# Tuning a minibinder against phosphoglycerate kinase

The target was phosphoglycerate kinase from Pseudomonadota.

Target sequence: MSVIKMTDLDLAGKRVFIRADLNVPVKDGKVTSDARIRASLPTIELALKQGAKVMVTSHLGRPTEGEYNEEFSLLPVVNYLKDKLSNPVRLVKDYLDGVDVAEGELVVLENVRFNKGEKKDDETLSKNTLHCVTCS

Starting binder sequence: MVFYDEELGVWVLLAKDENGEPLIIFFEGPIKYIYADGYSEEDYVPAENGVINITIILEESEEAEELEKDRRDFARIVSRLLGIDIRLRIIR

Structure prediction before any mutation:
Amino acid sequence: MSVIKMTDLDLAGKRVFIRADLNVPVKDGKVTSDARIRASLPTIELALKQGAKVMVTSHLGRPTEGEYNEEFSLLPVVNYLKDKLSNPVRLVKDYLDGVDVAEGELVVLENVRFNKGEKKDDETLSKNTLHCVTCS
Amino acid sequence: MVFYDEELGVWVLLAKDENGEPLIIFFEGPIKYIYADGYSEEDYVPAENGVINITIILEESEEAEELEKDRRDFARIVSRLLGIDIRLRIIR
Repeated sequence: MSVIKMTDLDLAGKRVFIRADLNVPVKDGKVTSDARIRASLPTIELALKQGAKVMVTSHLGRPTEGEYNEEFSLLPVVNYLKDKLSNPVRLVKDYLDGVDVAEGELVVLENVRFNKGEKKDDETLSKNTLHCVTCS
Repeated sequence: MVFYDEELGVWVLLAKDENGEPLIIFFEGPIKYIYADGYSEEDYVPAENGVINITIILEESEEAEELEKDRRDFARIVSRLLGIDIRLRIIR
């Protein structure tokens, strides 16, 4: 009995979210070791090749949570990916209100640690509020 | 459904948002097992009352606490983007 693999999926036109490990060393705005990025590339490339709408999340370094800090931006990783991939790649910073992603496009969401940490207990209230407003 | 792709080293979750639109979520990293509560009979795990419950069992490692935080951060971001509630139960 065959085991289901990612290649058995039809990802075309679908939203694909990847929790990737792109926490790589960066110096002077450039990636200095790409081993972790290279490990994620097969998954990313396969989804893009199928024409998926691909979104990648990762953290980088240990910034003060909830605060933007250019030193810990994923921009150097995005630039690396632009050089390695033939598909469109872009960084999106303001993604919590929604992201438009094209088929065969890779959107890297800015360092997730720039967002508030989990100490804030808003999972039920926030989602119920959004649900009620959008479902009326 | 949830499955592991051994060639890519990634867990794959096939889910649907509240509008019935597909969501395919990949989790990289040393995860022992992932399952979705009460939905093994469906190809795509639906949101029930706006909620998708996922249990992640992490492999023992020196990095387990960091990996747990990363998974919770990811769930929070994706839930915000989708307007649903992806609830993770993480077991070490």

All structures and changes in binding described here were predicted by computation, not measured.

## 1. M1T/D17W/I24D

In the starting binder, Met1 lay against target Ile4, Asp17 formed a salt bridge with target Arg15, and Ile24 rested on target Leu11 and Lys14. This variant was predicted to destabilize the complex greatly, so the start remained the running best.

Binder Asp24 kept the backbone hydrogen bonds to target Arg15 and Phe17 but lost the side-chain packing. Binder Trp17 found no steady partner, and Thr1 only grazed target Ile4. Any of these losses could have contributed.

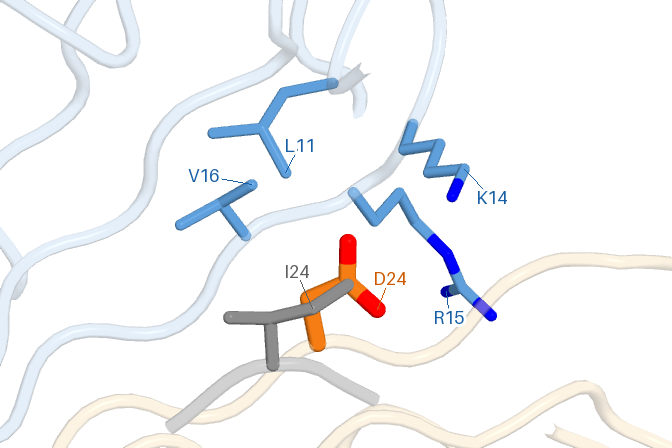
I24D near target Leu11, Lys14, Arg15 and Val16, with the old side chain gray, the new one orange and target residues blue. Throughout, dashed lines are the polar contacts of just the one model drawn; the text counts only contacts that most of the models share.

## 2. F3G/D17W/P22S

Binder Phe3, in the first strand, covered target Ile4, Lys5 and Leu9, while Asp17 paired with target Arg15 and Pro22 leaned on target Lys14. Computed binding went down, and the variant was dropped.

The replacements made glancing contacts at most, and the binder shifted. New backbone hydrogen bonds from binder Tyr4 apparently could not offset the lost packing and salt bridge.

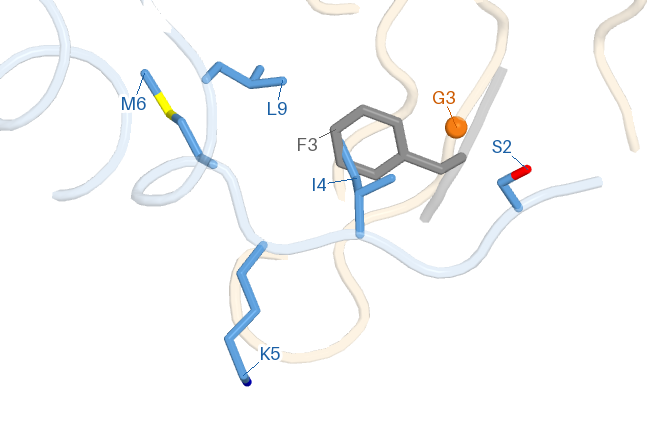
F3G beside target Ile4, Lys5, Met6 and Leu9.

## 3. I25L

Ile25, in the binder's third strand, only brushed target Phe17. Computed binding was essentially unchanged, and the running best stood. Leucine, which branches farther from the backbone, settled against that ring, but the closer fit brought no clear benefit alone.

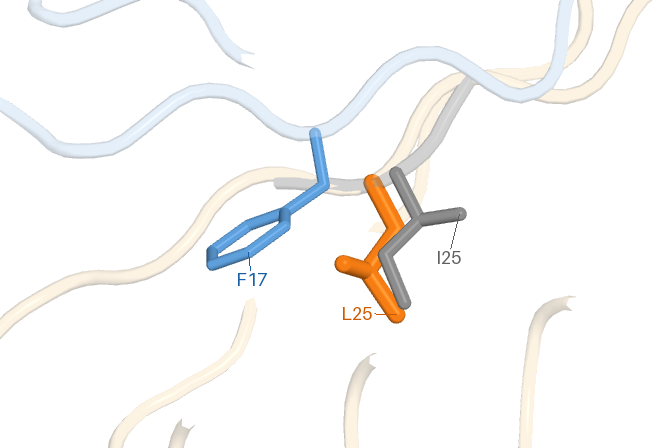
I25L next to target Phe17.

## 4. R80K

Arg80, on the binder's first helix, touched target Leu96 and formed a salt bridge with target Asp97. The calculation showed no real preference, so arginine stayed. Lysine preserved the packing but not the bridge, suggesting that this charge pair added little.

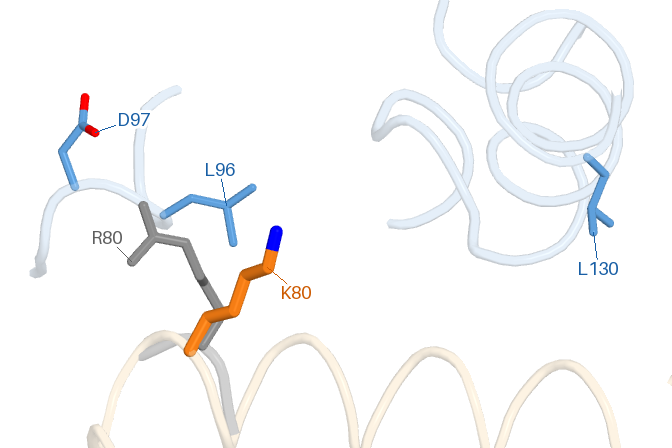
R80K with target Leu96 and Asp97.

## 5. E7Y/E21Q/E66R

Binder Glu7 paired with target Lys5, and binder Glu66 with target Arg62 and Arg113, while Glu21 skimmed target Arg15. The variant was expected to bind about as well as the running best and was not kept.

Those bridges vanished, and binder Arg66 lay on target His59, near the like charges of Arg36 and Arg62. A new bridge from binder Glu63 to target Arg36 may have helped compensate.

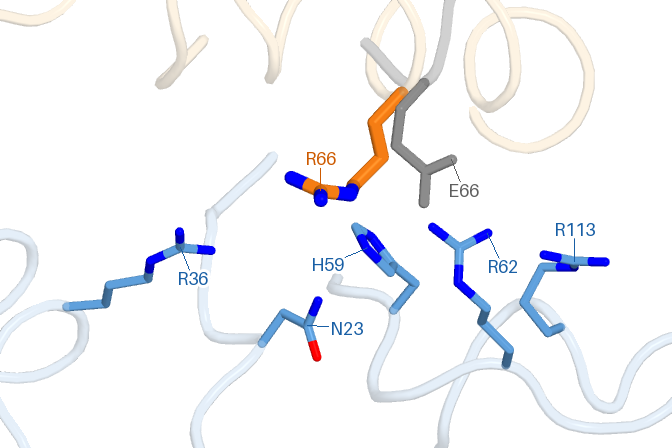
E66R among target Arg36, His59, Arg62 and Arg113.

## 6. D85S

Asp85, in the binder's sixth strand, had no lasting contact with the target. Computed binding held level, and the start was retained. Serine made no steady contact either, which probably explains the indifference.

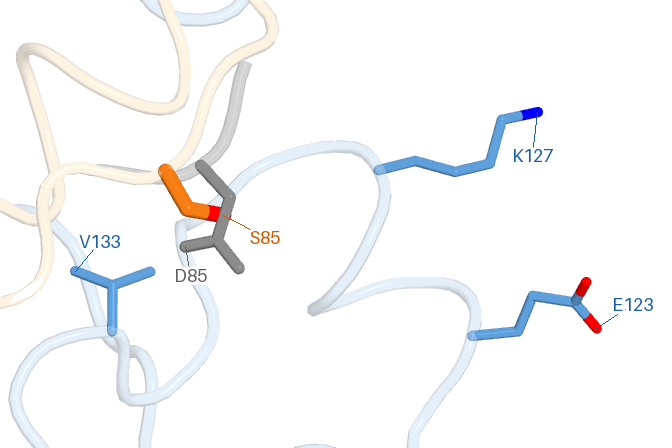
D85S shown with target Glu123, Lys127 and Val133.

## 7. Y44E/F74V

Binder Tyr44 hydrogen-bonded from a loop to target Lys14, and Phe74 reached from the helix to target Phe17, Arg19 and Thr57. The pair was neither favored nor disfavored by the calculation and was left behind.

Binder Glu44 lost the hydrogen bond, and the smaller Val74 reached only target Arg19. Packing gained elsewhere, including binder Leu67 against that arginine, may have balanced the losses.

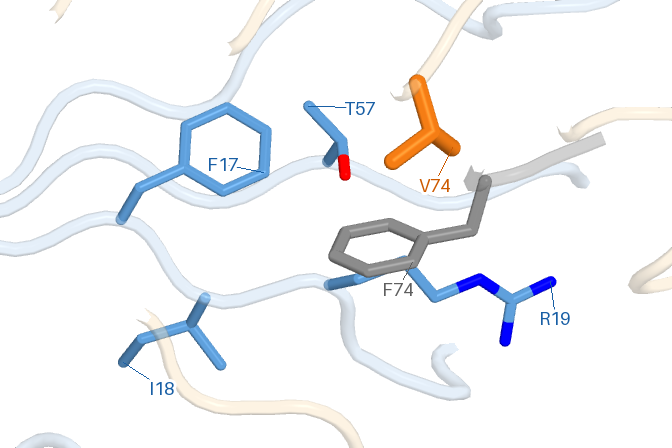
F74V facing target Phe17, Ile18, Arg19 and Thr57.

## 8. L14W/F74N

Leu14, in the binder's second strand, contacted target Leu9, while binder Phe74 covered target Phe17, Arg19 and Thr57. This variant was expected to be a weaker binder and was discarded.

Binder Trp14 extended to target Leu11 and Lys14, and Asn74 hydrogen-bonded to target Thr57 but no longer met Phe17. Valine had also given up that ring, so asparagine's polarity or tryptophan's bulk seemed a likelier cause than the missing contact.

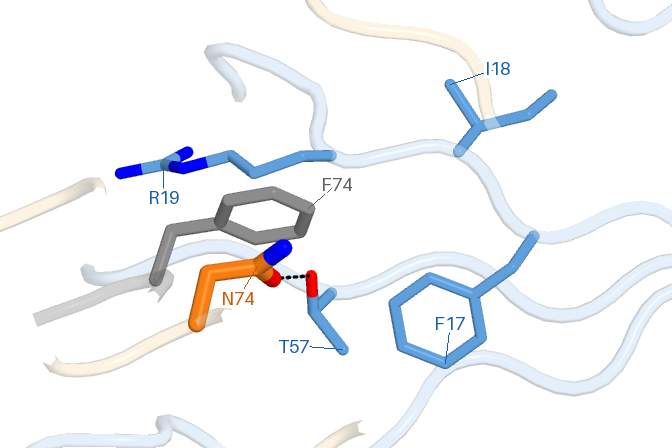
F74N with target Phe17, Ile18, Arg19 and Thr57.

## 9. F3M/Y44D/D85Y

Binder Phe3 sat on target Ile4, Lys5 and Leu9, Tyr44 bonded to target Lys14, and binder Asp85 had no steady partner. The calculation disfavored the combination, leaving the running best in place.

In a shifted pose, binder Met3 missed target Lys5 and binder Asp44 lost the hydrogen bond, although Tyr85 reached target Asp122 and Leu125. An acidic residue had been tolerated at position 44, so suspicion fell on the loss of the Phe3 ring, shared with variant 2.

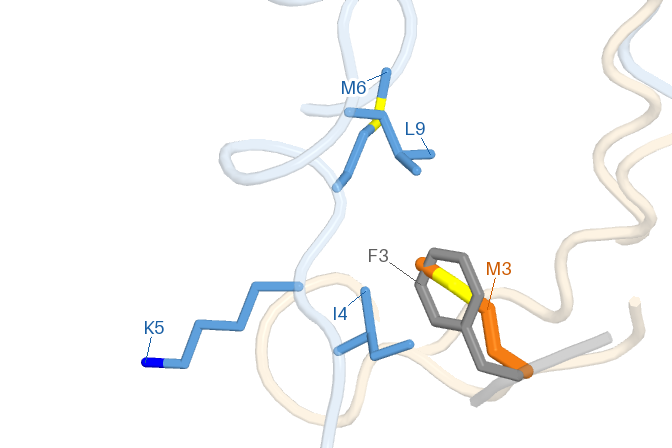
F3M beside target Ile4, Lys5, Met6 and Leu9.

## 10. D70N/I77Y

On the binder's helix, Asp70 formed salt bridges with target Arg19 and Arg113 and hydrogen-bonded to His59. Binder Ile77 nestled among target Tyr95, Val112 and Asn115. Computed binding scarcely moved, and neither mutation was carried forward.

Neutral Asn70 kept the histidine bond without the bridges, and Tyr77 only grazed target Val112. The binder shifted, but the contacts did not explain why these losses cost so little.

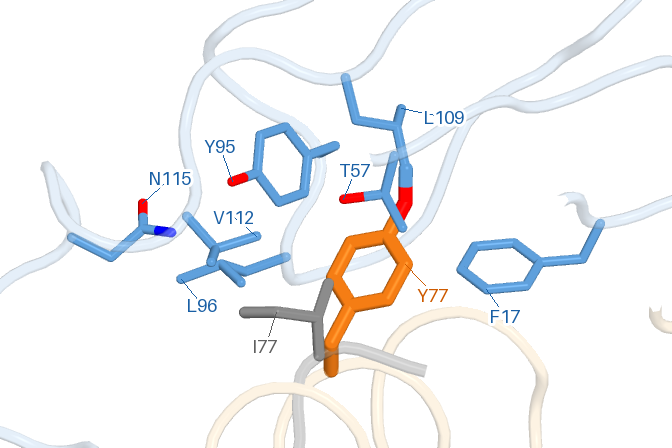
I77Y among target Tyr95, Val112 and Asn115.

## 11. F26I

Phe26, in the binder's third strand, fitted against target Met6, Val16, Ile18 and Thr43, while its backbone paired with target Phe17 and Arg19. The mutation was predicted to stabilize the complex, and this variant became the running best.

Isoleucine kept the same partners, while binder Leu23 gained packing against target Arg15 and binder Ile24 against target Val16. A smaller, beta-branched side chain suits a strand and may have let this one seat more closely.

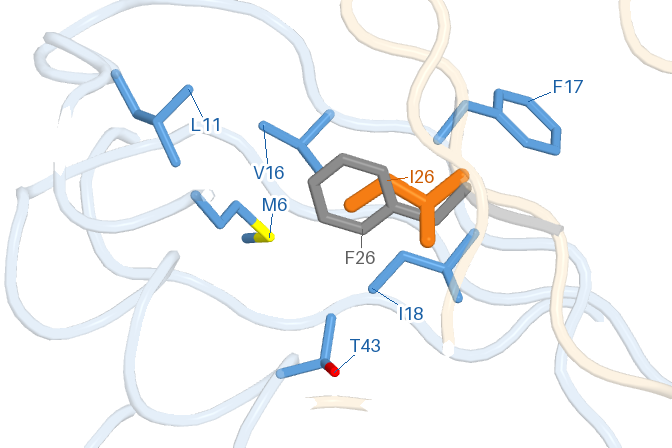
F26I against target Met6, Val16, Ile18 and Thr43.

## 12. D70Y/I84H

In the new running best, binder Asp70 bridged to target Arg19 and Arg113, whereas Ile84, in a binder loop, had no steady target contact. Computed binding went up, and both mutations joined F26I.

The pose changed, with binder Tyr70 lying against target Arg19, Thr57 and Val112 and hydrogen-bonding to the threonine. Binder His84 remained unengaged. The ring's packing plausibly made up for the salt bridges, though neither mutation was tested alone.

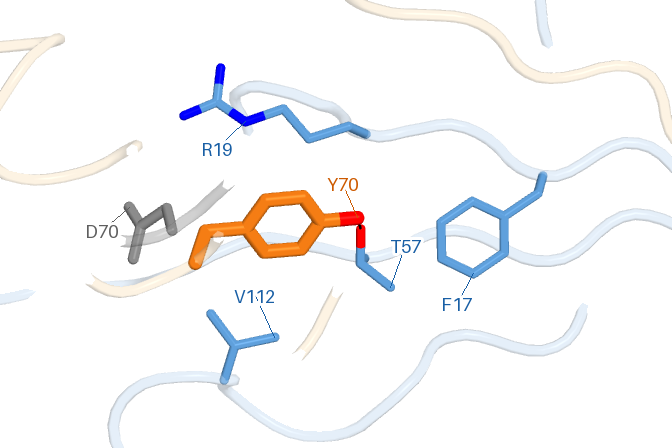
D70Y near target Phe17, Arg19, Thr57 and Val112, with the old binder laid onto the new pose.

## 13. E48S/K69E/R71F

Binder Lys69 rested on target Arg113 despite their like charges, while binder Glu48 and Arg71 lacked steady target contacts. The variant was predicted to destabilize the complex and was set aside.

Binder Glu69 formed a salt bridge with target Arg113, and Phe71 met target Arg19. However, the pose shifted, and binder Glu21 and Pro22 lost backbone hydrogen bonds to target Arg15. Local gains on the helix may have come at the strand's expense.

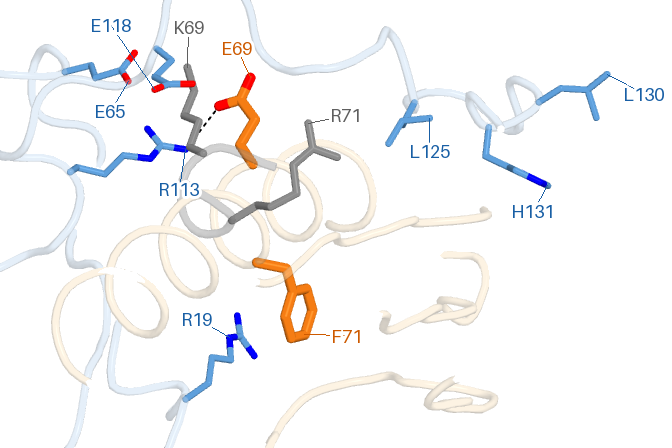
K69E/R71F with target Arg19, Glu65 and Arg113.

## 14. I25L/Y70D/R71L

Binder Ile25 skimmed target Phe17, Tyr70 lay on target Arg19, Thr57 and Val112, and binder Arg71 had no lasting partner. The calculation favored this variant, making it the running best.

The pose moved again. Binder Leu25 pressed against target Phe17, Leu71 against target Arg19, and the restored Asp70 regained its bridges to target Arg19 and Arg113. Leu71 also removed a positive charge that had sat near target Arg19 at the start. I25L had been neutral alone, so the gain may have depended on position 71 or on the combination.

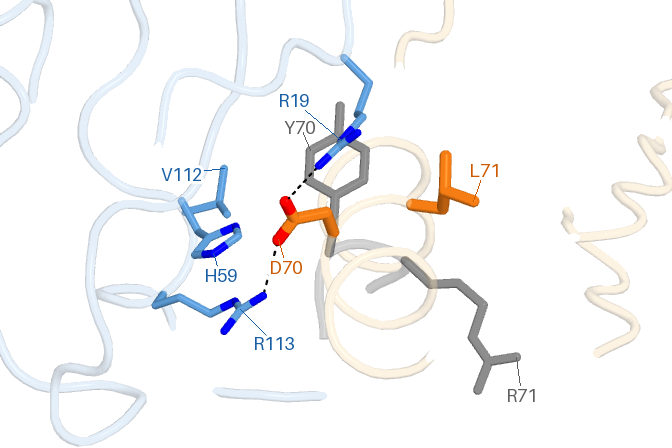
Y70D/R71L near target Arg19, His59, Val112 and Arg113, with the old binder laid onto the new pose.

## 15. L23H/L71T

Binder Leu23 touched target Phe17 from the third strand, and Leu71 touched target Arg19 from the helix. Predicted stability was much the same, so both leucines stayed.

Binder His23 contacted target Arg15 and Phe17, while Thr71 hydrogen-bonded to target Arg19. Arginine offers both a carbon chain and a polar tip, which may explain why either neighbor served.

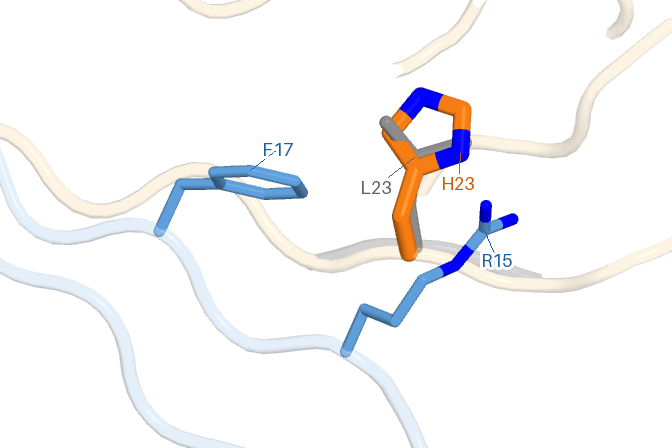
L23H beside target Arg15 and Phe17.

## 16. I24D/G29Y/L82Y

Binder Ile24 lay against target Leu11, Lys14 and Val16, Gly29 brushed target Arg19, and Leu82 contacted target Phe17. The variant was expected to be a much weaker binder and was rejected.

Binder Asp24 kept its backbone pairing but packed only against target Val16. Binder Tyr29 met target Arg19, and Tyr82 turned to target Arg15. As in variant 1, placing a charge on a largely nonpolar patch was a likely cost, although I24D was never isolated.

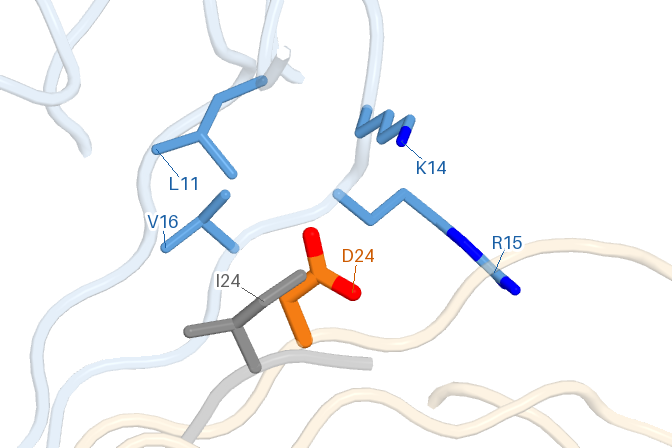
I24D with target Leu11, Lys14, Arg15 and Val16.

## The final design and what the predictions favor

Variant 14 was the overall best. It differed from the start by I25L/F26I/R71L/I84H and was expected to be a much stronger binder.

Final binder sequence: MVFYDEELGVWVLLAKDENGEPLILIFEGPIKYIYADGYSEEDYVPAENGVINITIILEESEEAEELEKDLRDFARIVSRLLGHDIRLRIIR

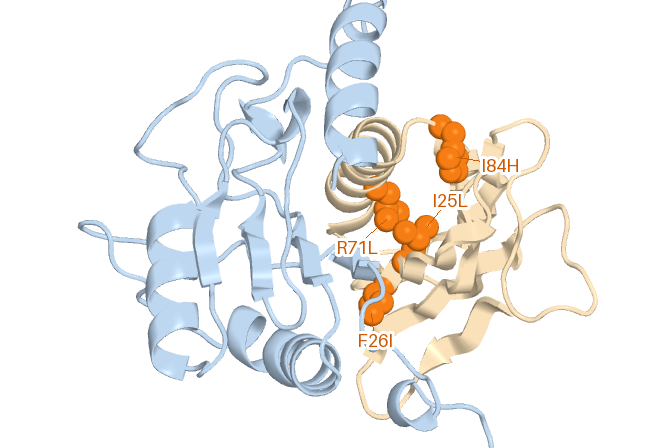
The whole final complex, with the target pale blue, the binder pale orange and side chains that differ from the start as orange spheres.

The predictions favored a binder strand whose positions 24, 26 and 28 paired with the backbone of target Arg15, Phe17 and Arg19. Nonpolar side chains suited positions 24 to 26, with isoleucine over phenylalanine at 26 the only gain traced to a single mutation. Binder Phe3 appeared worth keeping against the target's N-terminal segment.

On the binder's helix, the preferred combination placed Asp70 between target Arg19 and Arg113, although tyrosine also served in another pose. Beside it belonged an uncharged leucine or threonine at 71 and a nonpolar residue at 74.

Variants with several mutations argued against aspartate at binder position 24 and, less firmly, against removing the ring at 3, placing tryptophan at 17, or combining Trp14 with Asn74. An added salt bridge was no guarantee of better computed binding, so each new contact was best weighed against what the rest of the interface lost.